# A nanobody against a Tox-REase-5 protein from Neisseria weixii

Let us begin with a phenylalanine. It sits in a loop of our target, beside a pair of asparagines and near a patch of short strands. The target is a Tox-REase-5 domain-containing protein from Neisseria weixii, or possibly one domain of it. Every structure and binding effect here was predicted by computation, and none was measured.

Target sequence: MSVADSSRDSIVPALVYNNPDSNGNHFVKFDGYEILPDGTVQLIDSKTQLPLWSETTQRSTALNLERVANAVKQNPNFKVMYEFPDETSRNDAFEFIRDSGFAKQIQTRVRE

Starting nanobody: EVQLVESGGGLVQAGGSLRLSCVASGIDIGNYPIAWYRQPPGNERDWVATIIGDDSHYADSVKGRFTVSRDNAKNTLYLQMNSLEPEDTATYYCWDQFHRIWGQGTLVTVSS

Computed backbone of the complex, before any changes:
């Protein structure tokens, strides 16, 4: 896991990536992490739902997913898991992520 | 350029202890998740332990016997290995996930 210094006494799990359309390093920050049995760091972001209620929010969400997916592609030893409170919100997110082309980079599960 | 150099390997009898060192250059080791892996003869590399910030994580096979730690002033990662078993025989590597850099490895042989 790449670690970006966020404050004086905390370390926030983050992925650093380069965006070819803009200058400098960019970061995607996450709520937490877990370490899988093979040592892979799985980054975890807890969501209520993806914003999908209009064409405009769907487009904005797809752009954000693309940024996350690019960060994962540039950091292949990391995985990303989005957690949702119920199967409805998880399924909606999974379908949108899959249809946007990012199912390999961004996994989903129900939060326990 | 980022470099990781392991040392401290050697021959030890079962039940013994060794401390491995991984000296980093080109990065501040406290800002990145650094891990220990090992490769037993004729086998794939296995995850051993990871330190992220102040948190330490271990593979089940080494919990309670191995301790990972970091000395930021010396830019060095340590692996204290106690109660060594013949199954711990391997080349031990440190790994920087962010820069995708392996060290050269240090051989640990545990004799029965």
């Amino acid at each position: 896991m790449s670690v970006a210094d966020s404050s004086r006494d905390s370390i926030v799990p983050a992925l650093v990536y380069n965006n070819p359309d803009s200058n400098g390093n960019h970061f995607v920050k996450f709520d937490g992490y877990e370490i899988l049995p093979d040592g892979t760091v799985q980054l975890i972001d807890s969501k209520t739902q993806l914003p999908l209620w209009s064409e405009t929010t769907q487009r904005s969400t797809a752009l954000n997913l693309e940024r996350v997916a690019n960060a994962v592609k540039q950091n292949p030893n990391f995985k990303v898991m989005y957690e949702f409170p119920d199967e409805t919100s998880r399924n909606d997110a999974f379908e949108f992520i899959r249809d946007s082309g990012f199912a390999k980079q961004i996994q989903t599960r129900v939060r326990e | 350029e980022v470099q990781l150099v392991e040392s401290g390997g050697g021959l030890v009898q079962a039940g013994g202890s060794l401390r491995l060192s991984c000296v980093a250059s080109g990065i501040d080791i406290g800002n990145y998740p650094i891990a220990w892996y090992r490769q037993p003869p004729g086998n794939e590399r296995d995850w051993v332990a990871t330190i992220i910030g102040d948190d330490s994580h271990y593979a089940d096979s080494v919990k309670g016997r191995f301790t990972v730690s970091r000395d930021n002033a010396k830019n060095t990662l340590y692996l204290q290995m106690n109660s060594l078993e013949p199954e711990d025989t391997a080349t031990y590597y440190c790994w920087d996930q962010f820069h995708r850099i392996w060290g050269q490895g240090t051989l640990v042989t545990v004799s029965s």

Numbering runs sequentially along each chain, without an antibody scheme. That phenylalanine, target F78, lay against the binder's CDR1 and CDR3. CDR2 met target Y33 and I35, while the framework touched target I35, D38 and G39. A script made each change on the incumbent, the best design so far.

## The CDR2 edge

We start with I52K, which replaced a CDR2 isoleucine packed against target Y33. Predicted binding was about level with the incumbent's, and the change was not kept. The nanobody took a different pose, with its lysine forming a salt bridge to target E66 and resting on G101 and F102. An attractive charge pair, then, need not improve a design.

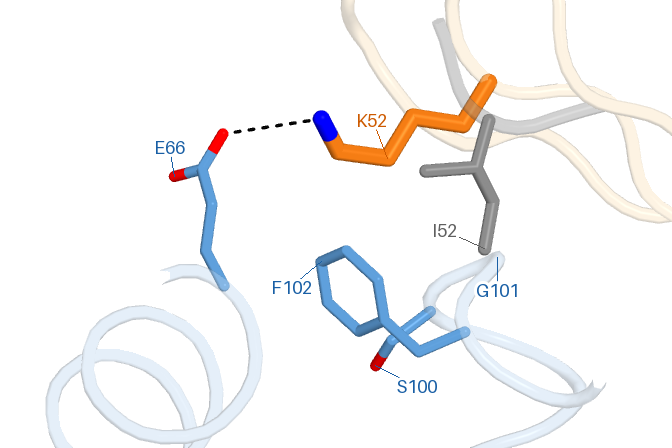
I52K with the old binder laid onto the new pose, showing the old side chain in gray, the new in orange, and target E66, S100, G101 and F102 in blue. These views use one predicted model apiece and draw its polar contacts as dashes; the description keeps to bonds found in a majority of the models.

Next door, G53K replaced a glycine that only grazed target I11. This was a poorer predicted binder, and the model could not place it reliably. Perhaps the loop needed glycine's flexibility, or had no room for a long, charged side chain.

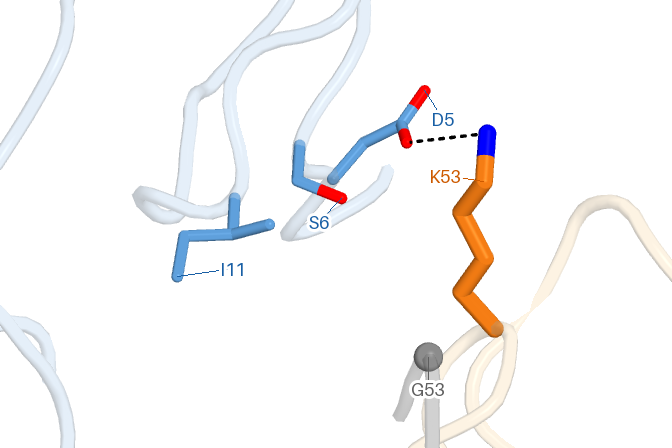
G53K with target D5, S6 and I11.

## CDR3 and CDR1, around the target's loop and N-terminus

R100N shortened a CDR3 arginine that lay against target P76. The result was a predicted gain, and it became the incumbent. The asparagine rested on target N77, and binder P33 picked up contact with target V41. A compact, neutral side chain may have let the loop settle closer.

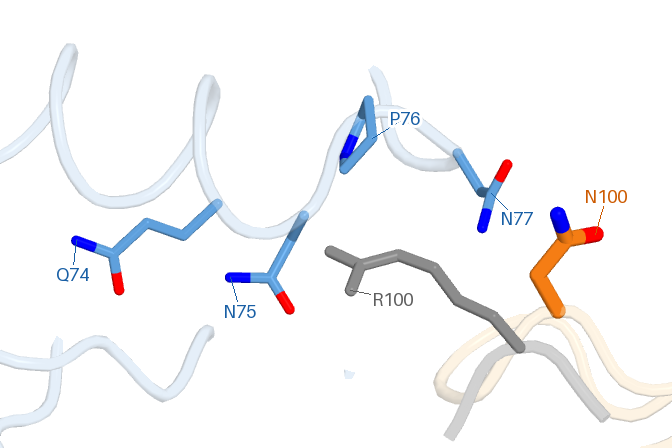
R100N with target Q74, N75, P76 and N77.

In CDR1, Y32F removed the hydroxyl from a tyrosine that scarcely reached target M1. The prediction hardly moved, so the incumbent stayed. The phenylalanine only brushed target S2 and V3, suggesting that the hydroxyl had contributed little.

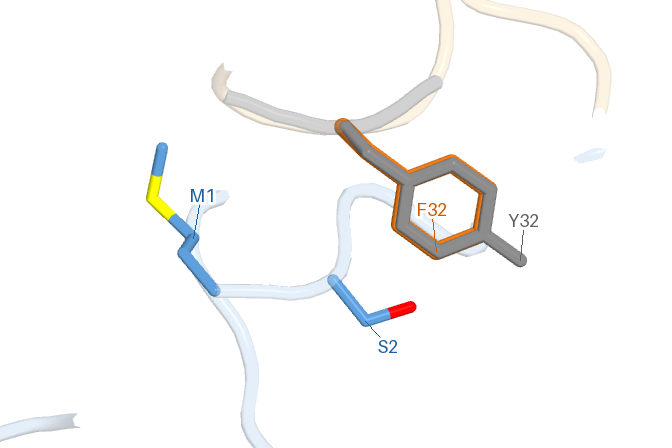
Y32F with target M1 and S2.

N100T swapped out the asparagine resting on target N77. By the model, this design was about as likely to bind, and it was set aside. Threonine hydrogen-bonded to N77, and binder N31 gained a backbone hydrogen bond with target A4, but binder P33 lost target V41. Either small polar residue seemed acceptable.

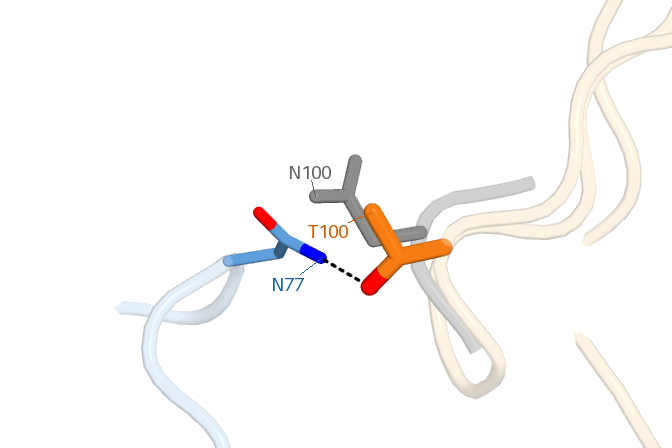
N100T with target N77.

Q97D altered a well-connected CDR3 glutamine. It had packed on target T40, V41, N77 and F78, hydrogen-bonded to the backbone of V41 and N77, and bonded to N77 through its own backbone too. The predicted loss was large, and no dependable pose emerged. Aspartate probably brought an unpaired negative charge close to backbone carbonyls and greasy side chains, where shedding water would be costly.

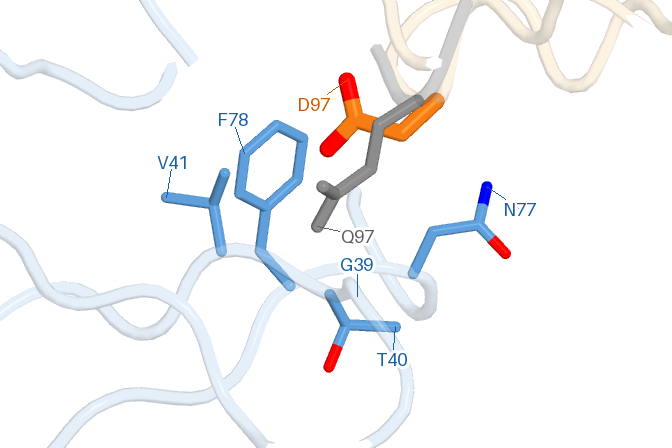
Q97D laid onto the earlier design's pose, with target G39, T40, V41, N77 and F78.

## The strand beside CDR2

T50S trimmed a methyl group from a CDR2 threonine in faint contact with target I35 and G39. It was neither a better nor a poorer predicted binder, and was not adopted. Serine touched the same residues just as lightly. Binder I52 gained packing on target I35 while binder D55 lost its hydrogen bond to target Y33, possibly an even trade.

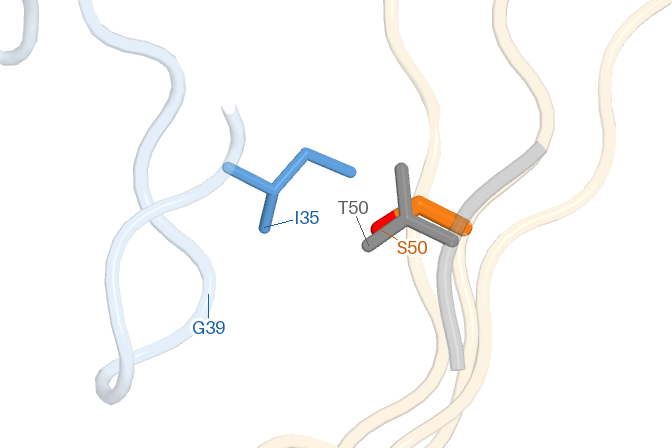
T50S with target I35 and G39.

## CDR3 and CDR1, around F78

Q97P put proline in place of the glutamine that reached target T40, V41, N77 and F78. This design was more likely to bind, by the model, and took over as incumbent. Proline kept only the backbone hydrogen bond to N77 and the packing on F78. Binder P33 also lost target V41, and binder N100 drew back from target N77. How could fewer contacts help? Proline restricts the backbone, so it may have held CDR3 in a shape that suited the target's loop.

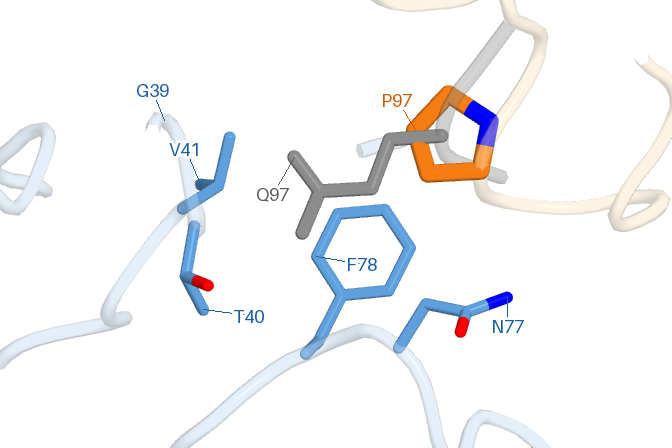
Q97P with target G39, T40, V41, N77 and F78.

F98N replaced the neighboring binder phenylalanine, which spread across target M1, S2, L15, N75 and F78. It proved a better predicted binder and was carried forward. Asparagine packed on M1 and F78 and hydrogen-bonded to the backbone of M1. A small amide may fit the exposed end of the target's chain better than a bulky ring, which offers that backbone no conventional hydrogen bond.

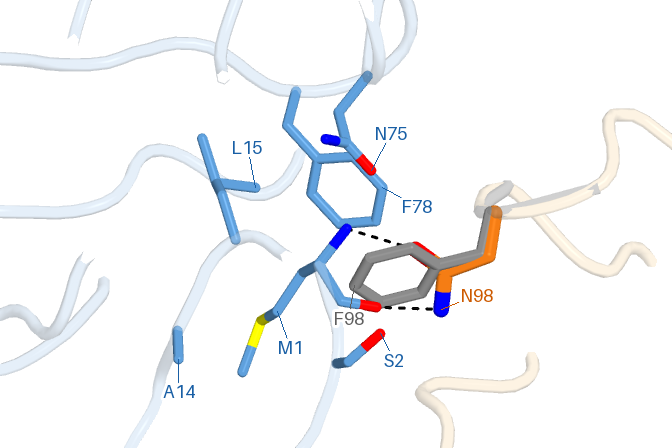
F98N with target M1, S2, A14, L15, N75 and F78.

P97T exchanged the proline that packed on target F78 and bonded through its backbone to target N77. The outcome was a predicted loss. Threonine kept both interactions, although binder T50 lost its packing on target I35. The local contacts do not explain the drop, which fits the idea that proline's value lay in shaping the loop.

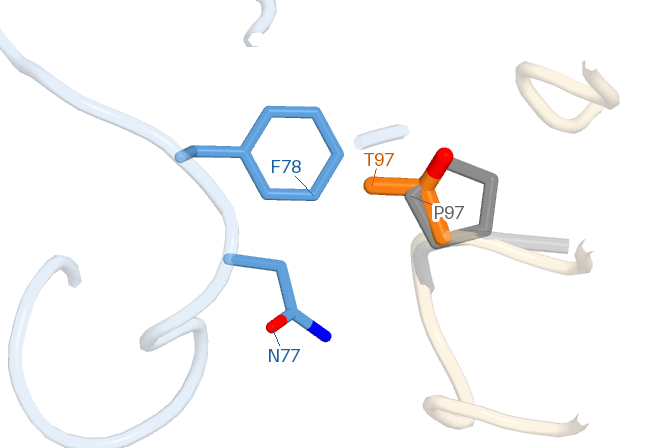
P97T with target N77 and F78.

N100V replaced an asparagine that by now only skimmed target N77. The model found this design less likely to bind. Valine held no consistent contact with the target, though binder I52 gained one with target I11. Since the similarly shaped threonine had been tolerated earlier, polarity may be what mattered at this edge.

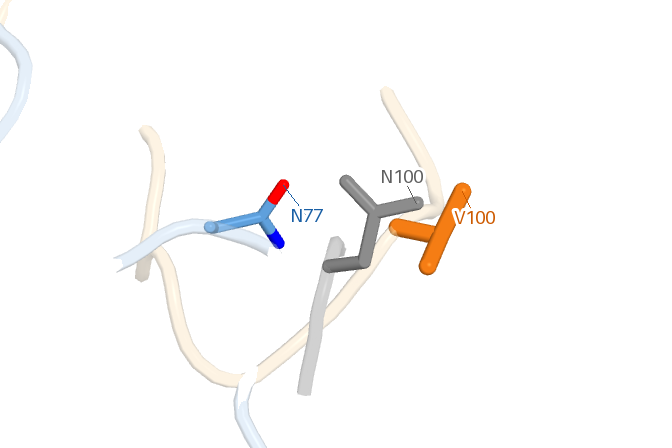
N100V with target N77.

In CDR1, P33G removed a proline packed against target M1 and F78. That made a poorer predicted binder. Glycine merely brushed target S2, and binder N31 lost its backbone hydrogen bond with target V3. The ring probably supplied both a nonpolar surface and a brace for the loop.

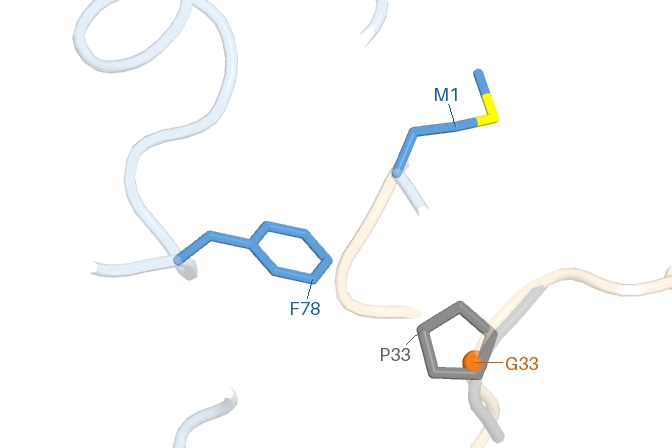
P33G with target M1 and F78.

## CDR2 at the target's Y33

D55V replaced a CDR2 aspartate that now had little contact with target Y33. Predicted binding was essentially unchanged, and the incumbent stood. Valine only grazed target I11 and Y33, so this position seemed too peripheral for charge to matter much.

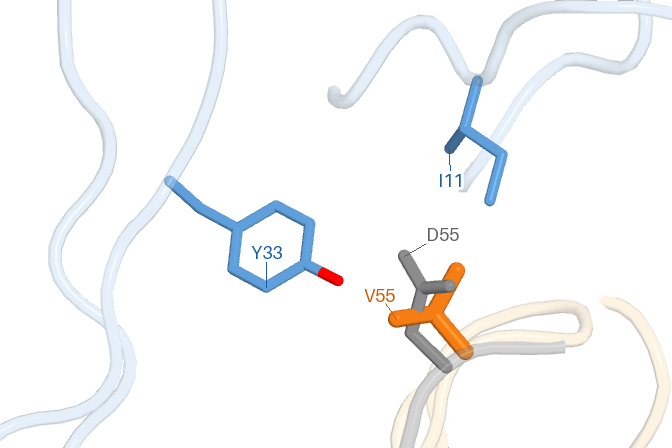
D55V with target I11 and Y33.

H57A cut back a CDR2 histidine that hydrogen-bonded to target Y33 and packed on both Y33 and I35. A predicted loss followed. Alanine retained only I35. Binder I52 gained packing on target I35 and V41, but framework Y37 lost its hydrogen bond to the backbone of target D38. Removing so much side chain may have shifted how the nanobody sat.

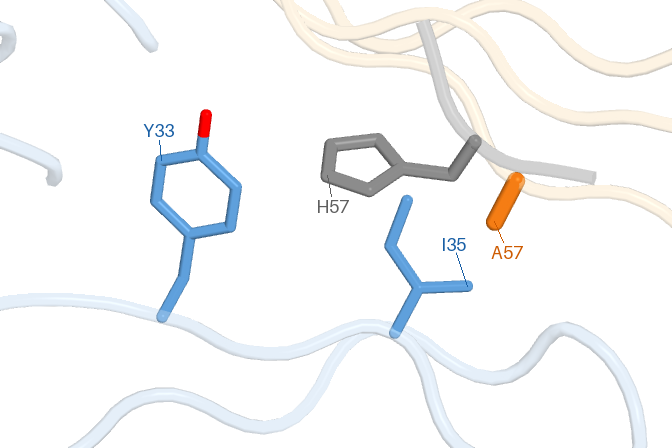
H57A with target Y33 and I35.

H57Q put glutamine in place of the same histidine, again at target Y33 and I35. It came out roughly even in predicted binding, and histidine was retained. Like alanine, glutamine packed only on I35, so losing Y33 cannot alone explain alanine's result. Glutamine's greater size or polarity may have helped preserve the surrounding fit, including the framework's bond to target D38.

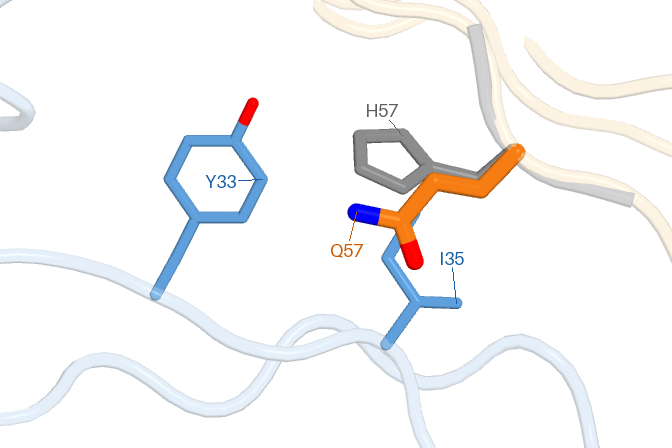
H57Q with target Y33 and I35.

## CDR1 at the N-terminal strand

N31L replaced a CDR1 asparagine whose backbone hydrogen-bonded to that of target V3. There was no clear predicted gain or loss, and the change was dropped. Leucine made only glancing contact with target S2 and A4, and binder I52 lost its packing on target M1. Apparently the backbone bond was dispensable.

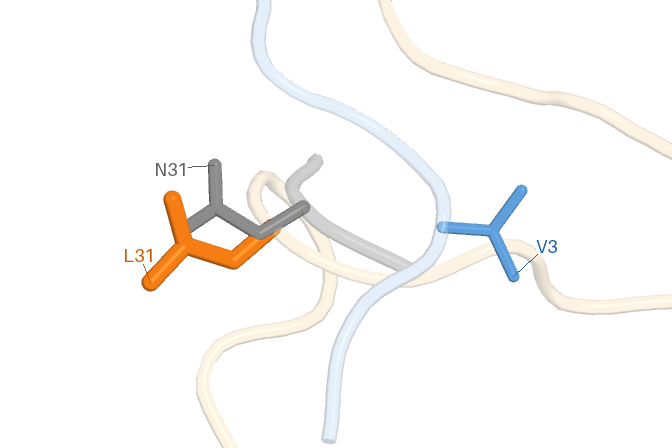
N31L with target V3.

## The whole interface

The best design combined R100N, Q97P and F98N, all in CDR3. It was a far better predicted binder than the starting nanobody, and its interface was modelled with confidence.

Final nanobody: EVQLVESGGGLVQAGGSLRLSCVASGIDIGNYPIAWYRQPPGNERDWVATIIGDDSHYADSVKGRFTVSRDNAKNTLYLQMNSLEPEDTATYYCWDPNHNIWGQGTLVTVSS

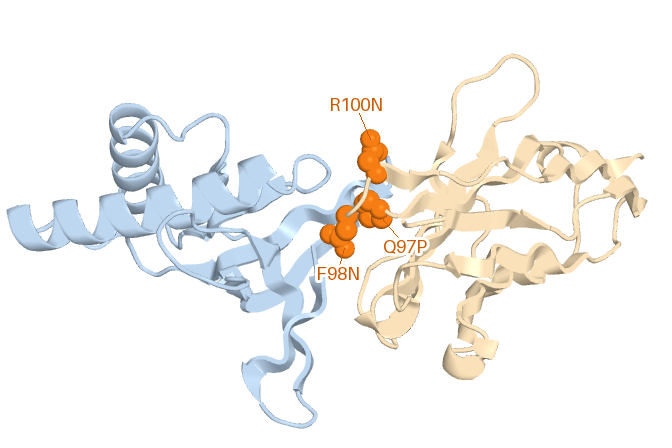
The final complex, with the target in pale blue, the binder in pale orange, and side chains that differ from the start as orange spheres.

So what does this target want? The predictions favor enclosing its F78 and neighboring M1 with compact side chains. That means proline at binder positions 33 and 97, for packing and probably rigidity, and asparagine at 98 to bond with the target's M1 backbone. Beside target N77, where binder W95 also packs, position 100 does best with a small polar residue such as asparagine or threonine.

Along the target's strands, the predictions favor histidine or glutamine at binder position 57, against target I35. Framework W47 and Y37 complete that side, packing on target I35, D38 and G39 and bonding to the D38 backbone, respectively, though neither was varied. Binder positions 31, 32, 50 and 55 tolerated the substitutions tried.

The models argue above all against aspartate at binder position 97. They also disfavor threonine there, lysine at 53, glycine at 33, alanine at 57, phenylalanine at 98, and arginine or valine at 100.